Biochemist: The target is an acyl-CoA thioesterase from Lachnospiraceae: MAEDRFGGKYKTVQDSYTECTHCVLSSDINGTGRLFGGRMMEMMDQAAGICAMRHCGGPVTTAAVDNLQFKRGASINDIVVAVGHITYVGNKSMEIRVDVYVEDLKSGMRYVMNRAYFTEVATDSQGNPISVPYGLKLETEAQKAEWEGALQRKEMAKQRRKAGY

The starting binder is a nanobody, with both chains numbered sequentially: QVQLQESGGGLVQAGGSLRLSCAVSGSIFSLNVMGWYRQAPGKQREFVASIKSTGIIYYRDSVKGRFTISRDNAKNTVYLQMNSLKPEDTAVYYCNAFQIDYPEDDDPYVYWGQGTQVTVSS

Folding the sequences together gives this model.
Amino acid sequence: MAEDRFGGKYKTVQDSYTECTHCVLSSDINGTGRLFGGRMMEMMDQAAGICAMRHCGGPVTTAAVDNLQFKRGASINDIVVAVGHITYVGNKSMEIRVDVYVEDLKSGMRYVMNRAYFTEVATDSQGNPISVPYGLKLETEAQKAEWEGALQRKEMAKQRRKAGY
Amino acid sequence: QVQLQESGGGLVQAGGSLRLSCAVSGSIFSLNVMGWYRQAPGKQREFVASIKSTGIIYYRDSVKGRFTISRDNAKNTVYLQMNSLKPEDTAVYYCNAFQIDYPEDDDPYVYWGQGTQVTVSS
């Protein structure tokens, strides 16, 4: 009987769930008065990194990002929330879905701005990739569907790489 | 096969500047992350700076504001501009890169250069 490579060590999706809240500052704004796309990517990378670190208990680095279509922008003084949750655990990598919202301060309602999937690699303190020490416990049908989506994204990324993208 | 070659190290007085270069050969596609680490005698290798293919940059706190990492995709080269050098910056500086290959083994490819010595005299 093959051993479970995680030795029974598993974490839930909720265990690493991450929210990062930002107020859009004047330094974050492009010439049209909207949140600068590069700044938004930094916010998303931070949320993905924290989420991955919580899952693996150590340092990570972002190796890839798969973007979805941009839905709306944000302006100065808007509240932007980047929400990360883990969708997949591989050998030395994890996939984190990051959703970005603009928050309406009066209602507390959140409106989708963007979504991306981050591939995070677990590392040691010297920068070498290491095996992820915890598996992912899938507790809902939605989480199982997200795992399957991650496998599809990985296959698509392989096809793009073969084609030179 | 990917190979990394550092250059630009040397001896410099405190307060001086150096520019390290890391030339990448053998890569047929973009490397996901490139960066610099350093190792002083008797210490473990430590992170200095990284630049991701997305343009996102991170620095070790002790070098932020003094060092600048940049990437020239046309030359397939990563640079580390080091200003206001201090004796504690003395170390061998290593270039590194990550590449993930999906989906066969989910193991990243990690590449390291051989290092270049930076010595900052007081």

Structural biologist: All the structures and binding outcomes here are computed rather than measured.

Biochemist: The first step changes the binder by P108V. For binding, is that an upgrade or a downgrade?

Structural biologist: Neither; it is predicted to be a sideways move. This CDR3 proline rests against target K92, V121 and P129. Valine keeps V121 and P129 but loses K92, while binder T54 picks up target M41.

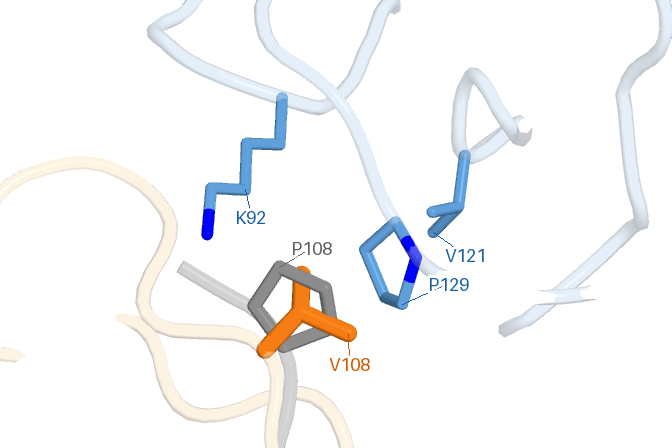
P108V beside target K92, V121 and P129, with the old side chain gray, the new one orange and target residues blue. Dashes in these pictures mark polar contacts in a single prediction; the discussion ignores those that don't recur across predictions.

Biochemist: Would D101E bind less well than the starting design?

Structural biologist: No, about as well in the prediction. D101 in CDR3 forms a salt bridge with target R161, which the longer glutamate only grazes. That bridge seems dispensable here, and the starting design stays.

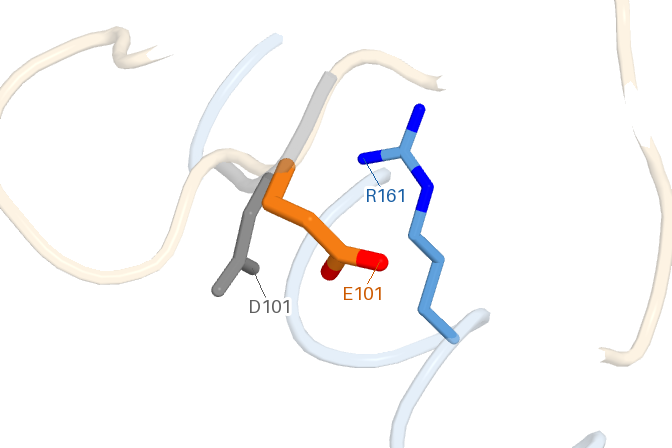
D101E beside target R161.

Biochemist: How does D101N+D106Y alter the interaction?

Structural biologist: The predicted interaction is diminished. Beforehand, D101 pairs with target R161, while D106, also in CDR3, touches target G90, hydrogen-bonds to S93 and the N91 backbone, and pairs with K154. The variant cannot be placed reliably. Removing both acids from a basic patch may be the cost, but neither change can be blamed alone.

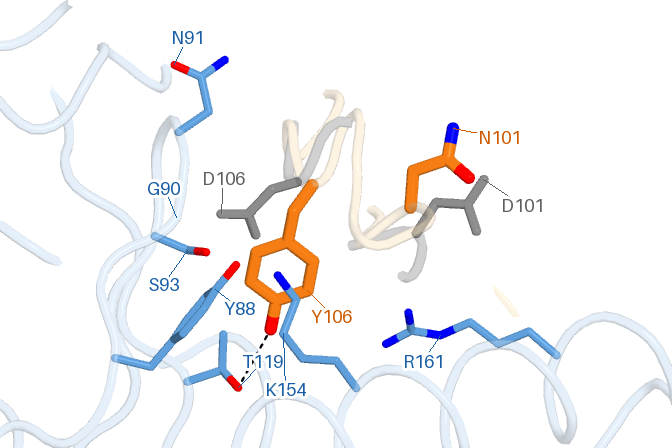
D101N+D106Y with target Y88, G90, N91, S93, T119, K154 and R161.

Biochemist: Is K52L+P103D an upgrade or a downgrade?

Structural biologist: A predicted upgrade, and both changes carry forward. In CDR2, K52 has a salt bridge to target D45 and a hydrogen bond to T62; leucine instead lies against the target's strand residues A63 and A64. In CDR3, P103 hardly reaches target K158, whereas aspartate forms a salt bridge with it. Binder N32 and Q99 also gain contact with target R161, and binder Y58 with target T62. Leucine plausibly suits the nonpolar alanines, and an acid the lysine, but their contributions can't be separated.

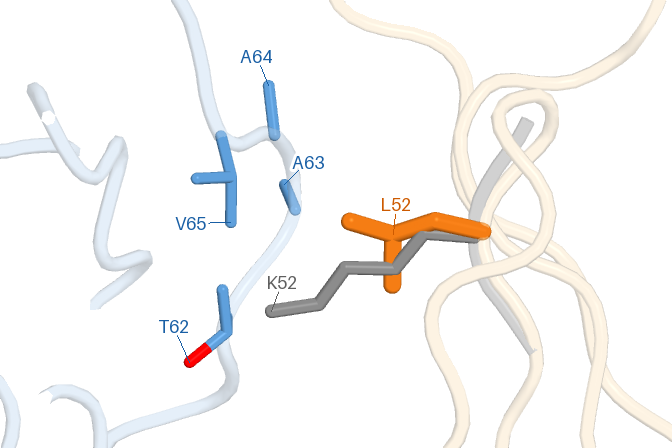
K52L with target T62, A63, A64 and V65, the old binder overlaid on the new pose.

Biochemist: Would E104I bind less well than the best design so far?

Structural biologist: Yes, far less well, by prediction. E104 in CDR3 only brushes target N91, and the variant has no dependable pose, so the contacts don't explain the loss.

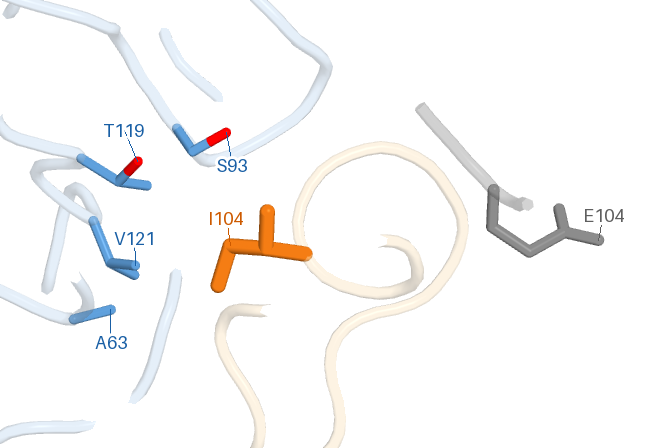
E104I overlaid on the earlier design's pose, with target A63, S93, T119 and V121.

Biochemist: What does Y102D+D103E do to the interaction?

Structural biologist: It leaves the modelled strength about the same. Y102 in CDR3 lies along the target's helix at A157, K158 and R161; aspartate swaps that for a salt bridge to R161. Glutamate at 103 pairs with target K162 instead of K158. Meanwhile binder N32 and Q99 lose target R161, and binder R45 loses the backbone of target Q126. Gains and losses may cancel, and neither change is kept.

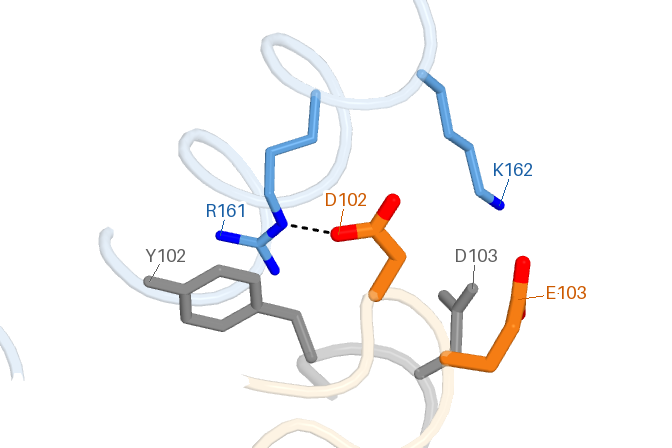
Y102D+D103E with target R161 and K162, the old binder overlaid on the new pose.

Biochemist: Is N32E+D106S a move up or down?

Structural biologist: Sideways, the prediction says, so it isn't adopted. In CDR1, N32's hydrogen bond to target R161 becomes a salt bridge. At binder 106, the salt bridge to target K154 becomes a hydrogen bond, and serine's backbone bonds to target S93. One charge pair may be making up for the other.

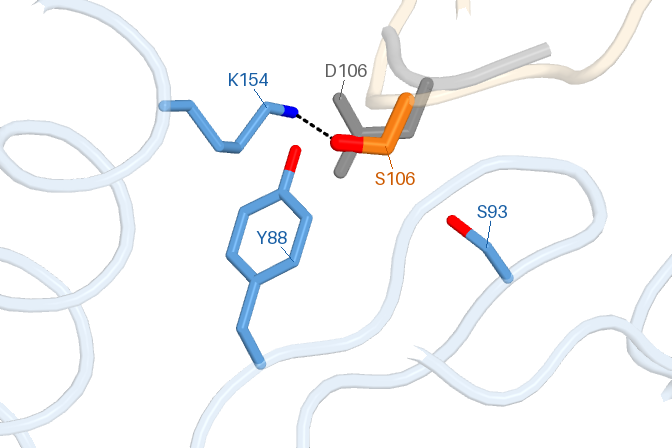
D106S with target Y88, S93 and K154.

Biochemist: Would F29S bind less well than the best design so far?

Structural biologist: No, it is expected to bind better, and it is kept. F29 in CDR1 leans on target R161 and G164. Serine finds no lasting contact, and binder Q99 loses R161 too. Lost contacts don't explain a gain, so the reason remains open.

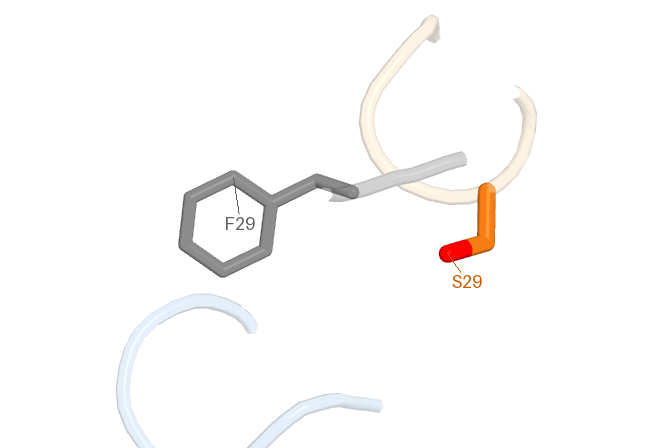
F29S, the old binder overlaid on the new pose, with no target residue near enough to draw.

Biochemist: How does D105G affect the interaction?

Structural biologist: Predicted binding is essentially unaltered, so aspartate stays. D105 in CDR3 pairs with target R5, touches G90, and hydrogen-bonds to Y88 and the N91 backbone. Glycine has only a backbone-to-backbone bond with N91, suggesting that the side chain adds little.

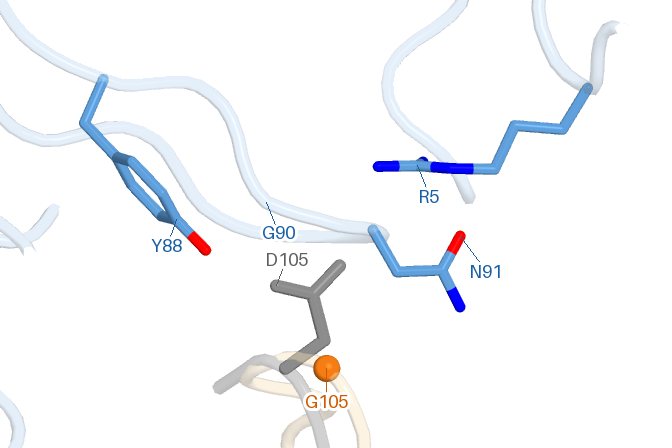
D105G with target R5, Y88, G90 and N91.

Biochemist: Now P108V comes on top of K52L+P103D+F29S. Upgrade or downgrade?

Structural biologist: A large predicted upgrade, and it carries forward. Valine touches target K92, V121 and P129 just as proline does. The differences lie elsewhere: binder D106 gains a backbone-to-backbone bond with target K92, settles against S93, and bonds to it through its side chain instead of its backbone. Binder I100 and D105 lose target A63 and G90, respectively. Removing proline's rigid ring may let the loop seat better, but apparently only in this altered background, since the same change is neutral in the starting design.

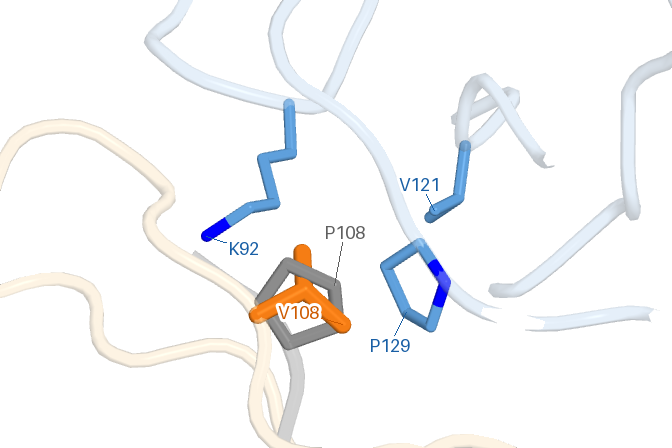
P108V with target K92, V121 and P129.

Biochemist: Would Y102D alone bind less well than the best design so far?

Structural biologist: Yes, less well in the model. Aspartate forms a salt bridge with target R161 and still touches K158, but gives up tyrosine's contact with A157. Binder S30, N32 and I100 all lose their hydrogen bonds to R161. The new bridge may not repay that network, though the cost seems to depend on context, given the neutral result alongside D103E in an earlier design.

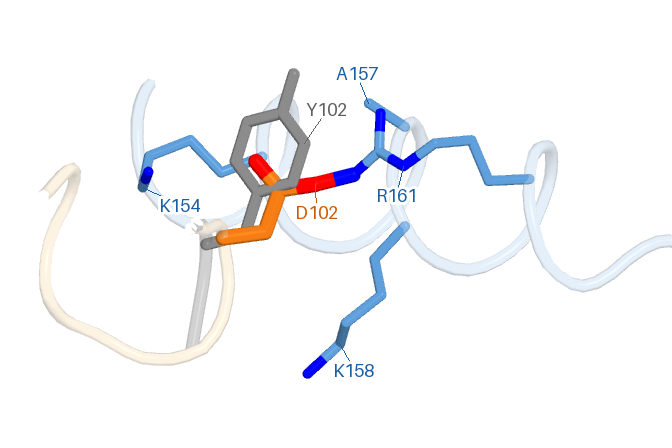
Y102D with target K154, A157, K158 and R161.

Biochemist: How does S30I+F98P alter the interaction?

Structural biologist: The computed interaction is greatly diminished. S30 in CDR1 touches target R161 and bonds to it through its own backbone, while F98 in CDR3 covers target T61, V121, T123 and P129. Neither replacement holds a stable contact. Binder N32 loses target A63 and R161, and binder W112 loses target N128, although framework Y37, Q44 and R45 gain contacts on the target's Q126 to N128 loop. Losing an aromatic ring from a largely nonpolar patch is a plausible cause, but S30I may contribute.

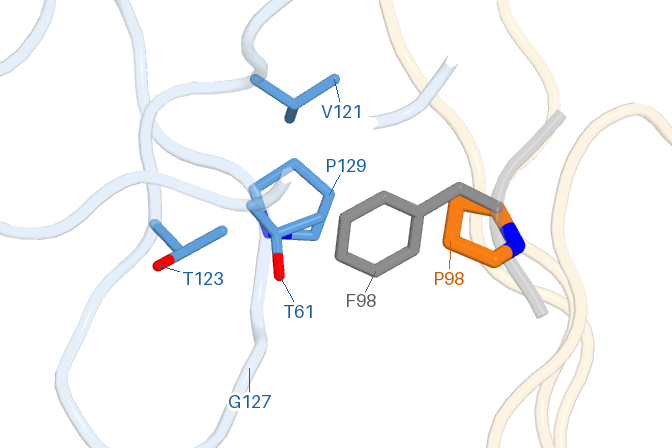
F98P with target T61, V121, T123, G127 and P129.

Biochemist: Is L52V an upgrade or a downgrade?

Structural biologist: Neither, as predicted, and leucine stays. The shorter valine keeps target T62 and A64 while losing A63, so either aliphatic side chain seems adequate for this strand.

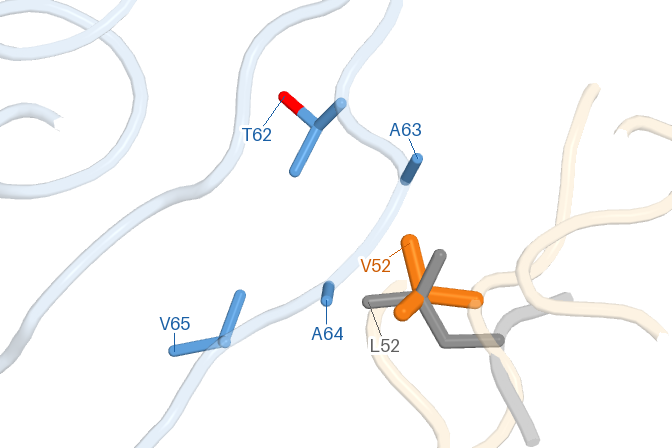
L52V with target T62, A63, A64 and V65.

Biochemist: Would S29L bind less well?

Structural biologist: No, it is expected to bind about as well, so serine remains. In the best design so far, S29 now rests on target Y165; leucine merely skims G164. Neither contact appears decisive.

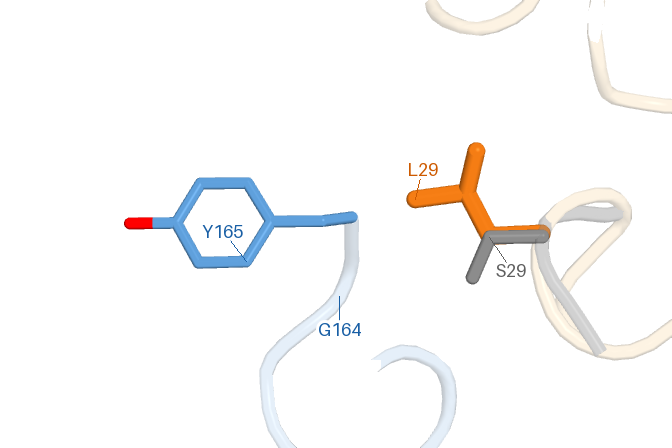
S29L with target G164 and Y165.

Biochemist: What does D105A do to the interaction?

Structural biologist: It leaves predicted binding much the same and isn't kept. Alanine loses the hydrogen bond to target Y88 but retains the backbone bond with N91, while binder L52 gains target V65 and binder Y102 gains target K154. As with glycine, the backbone seems to be enough.

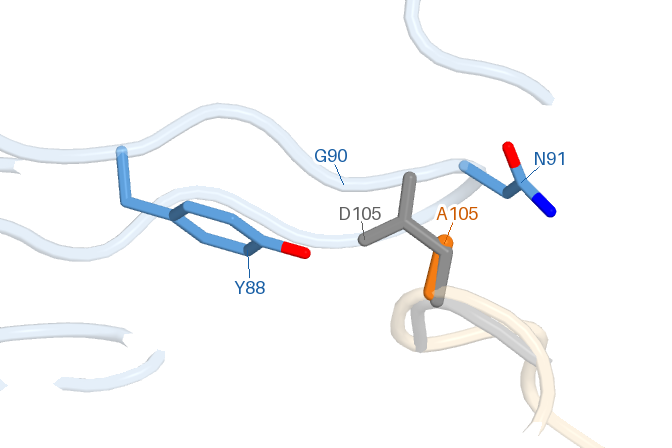
D105A with target Y88, G90 and N91.

Biochemist: Which design is best overall?

Structural biologist: The one carrying F29S+K52L+P103D+P108V. It is predicted to bind far better than the start, with a confidently modelled interface: QVQLQESGGGLVQAGGSLRLSCAVSGSISSLNVMGWYRQAPGKQREFVASILSTGIIYYRDSVKGRFTISRDNAKNTVYLQMNSLKPEDTAVYYCNAFQIDYDEDDDVYVYWGQGTQVTVSS

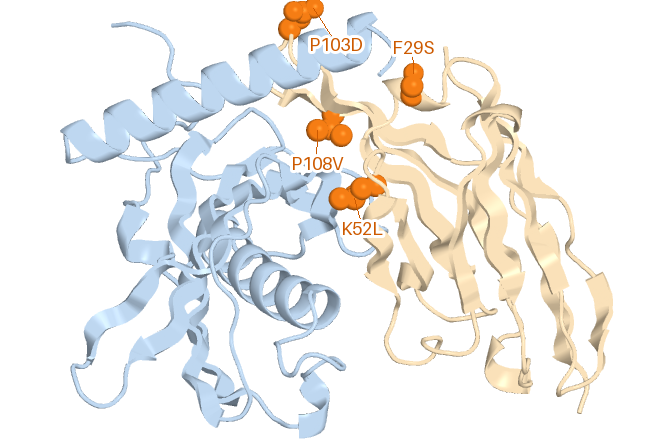
The whole final complex, target pale blue and binder pale orange, with side chains that differ from the start as orange spheres.

Biochemist: So what does this target want from a binder?

Structural biologist: The predictions favor nonpolar side chains against its strands and neighboring loops: leucine or valine at binder 52 along target T62 to A64, and binder F98 and V108 over target V121 and P129. V108 pays off only with the other retained changes present.

Along the target's basic helix, the favored design places acids at binder 103 and 106, facing target K158 and K154. Target R161 is held by the binder's aromatic Y102 and by hydrogen bonds from S30, N32 and I100. Binder 105 tolerates small side chains, and at 29 serine fares better than phenylalanine, with leucine about level with serine.

The predictions argue against E104I, Y102D alone, and the pairs D101N+D106Y and S30I+F98P. They also caution against judging by contacts alone: a new salt bridge can accompany a loss, and a residue that hardly meets the target can still matter.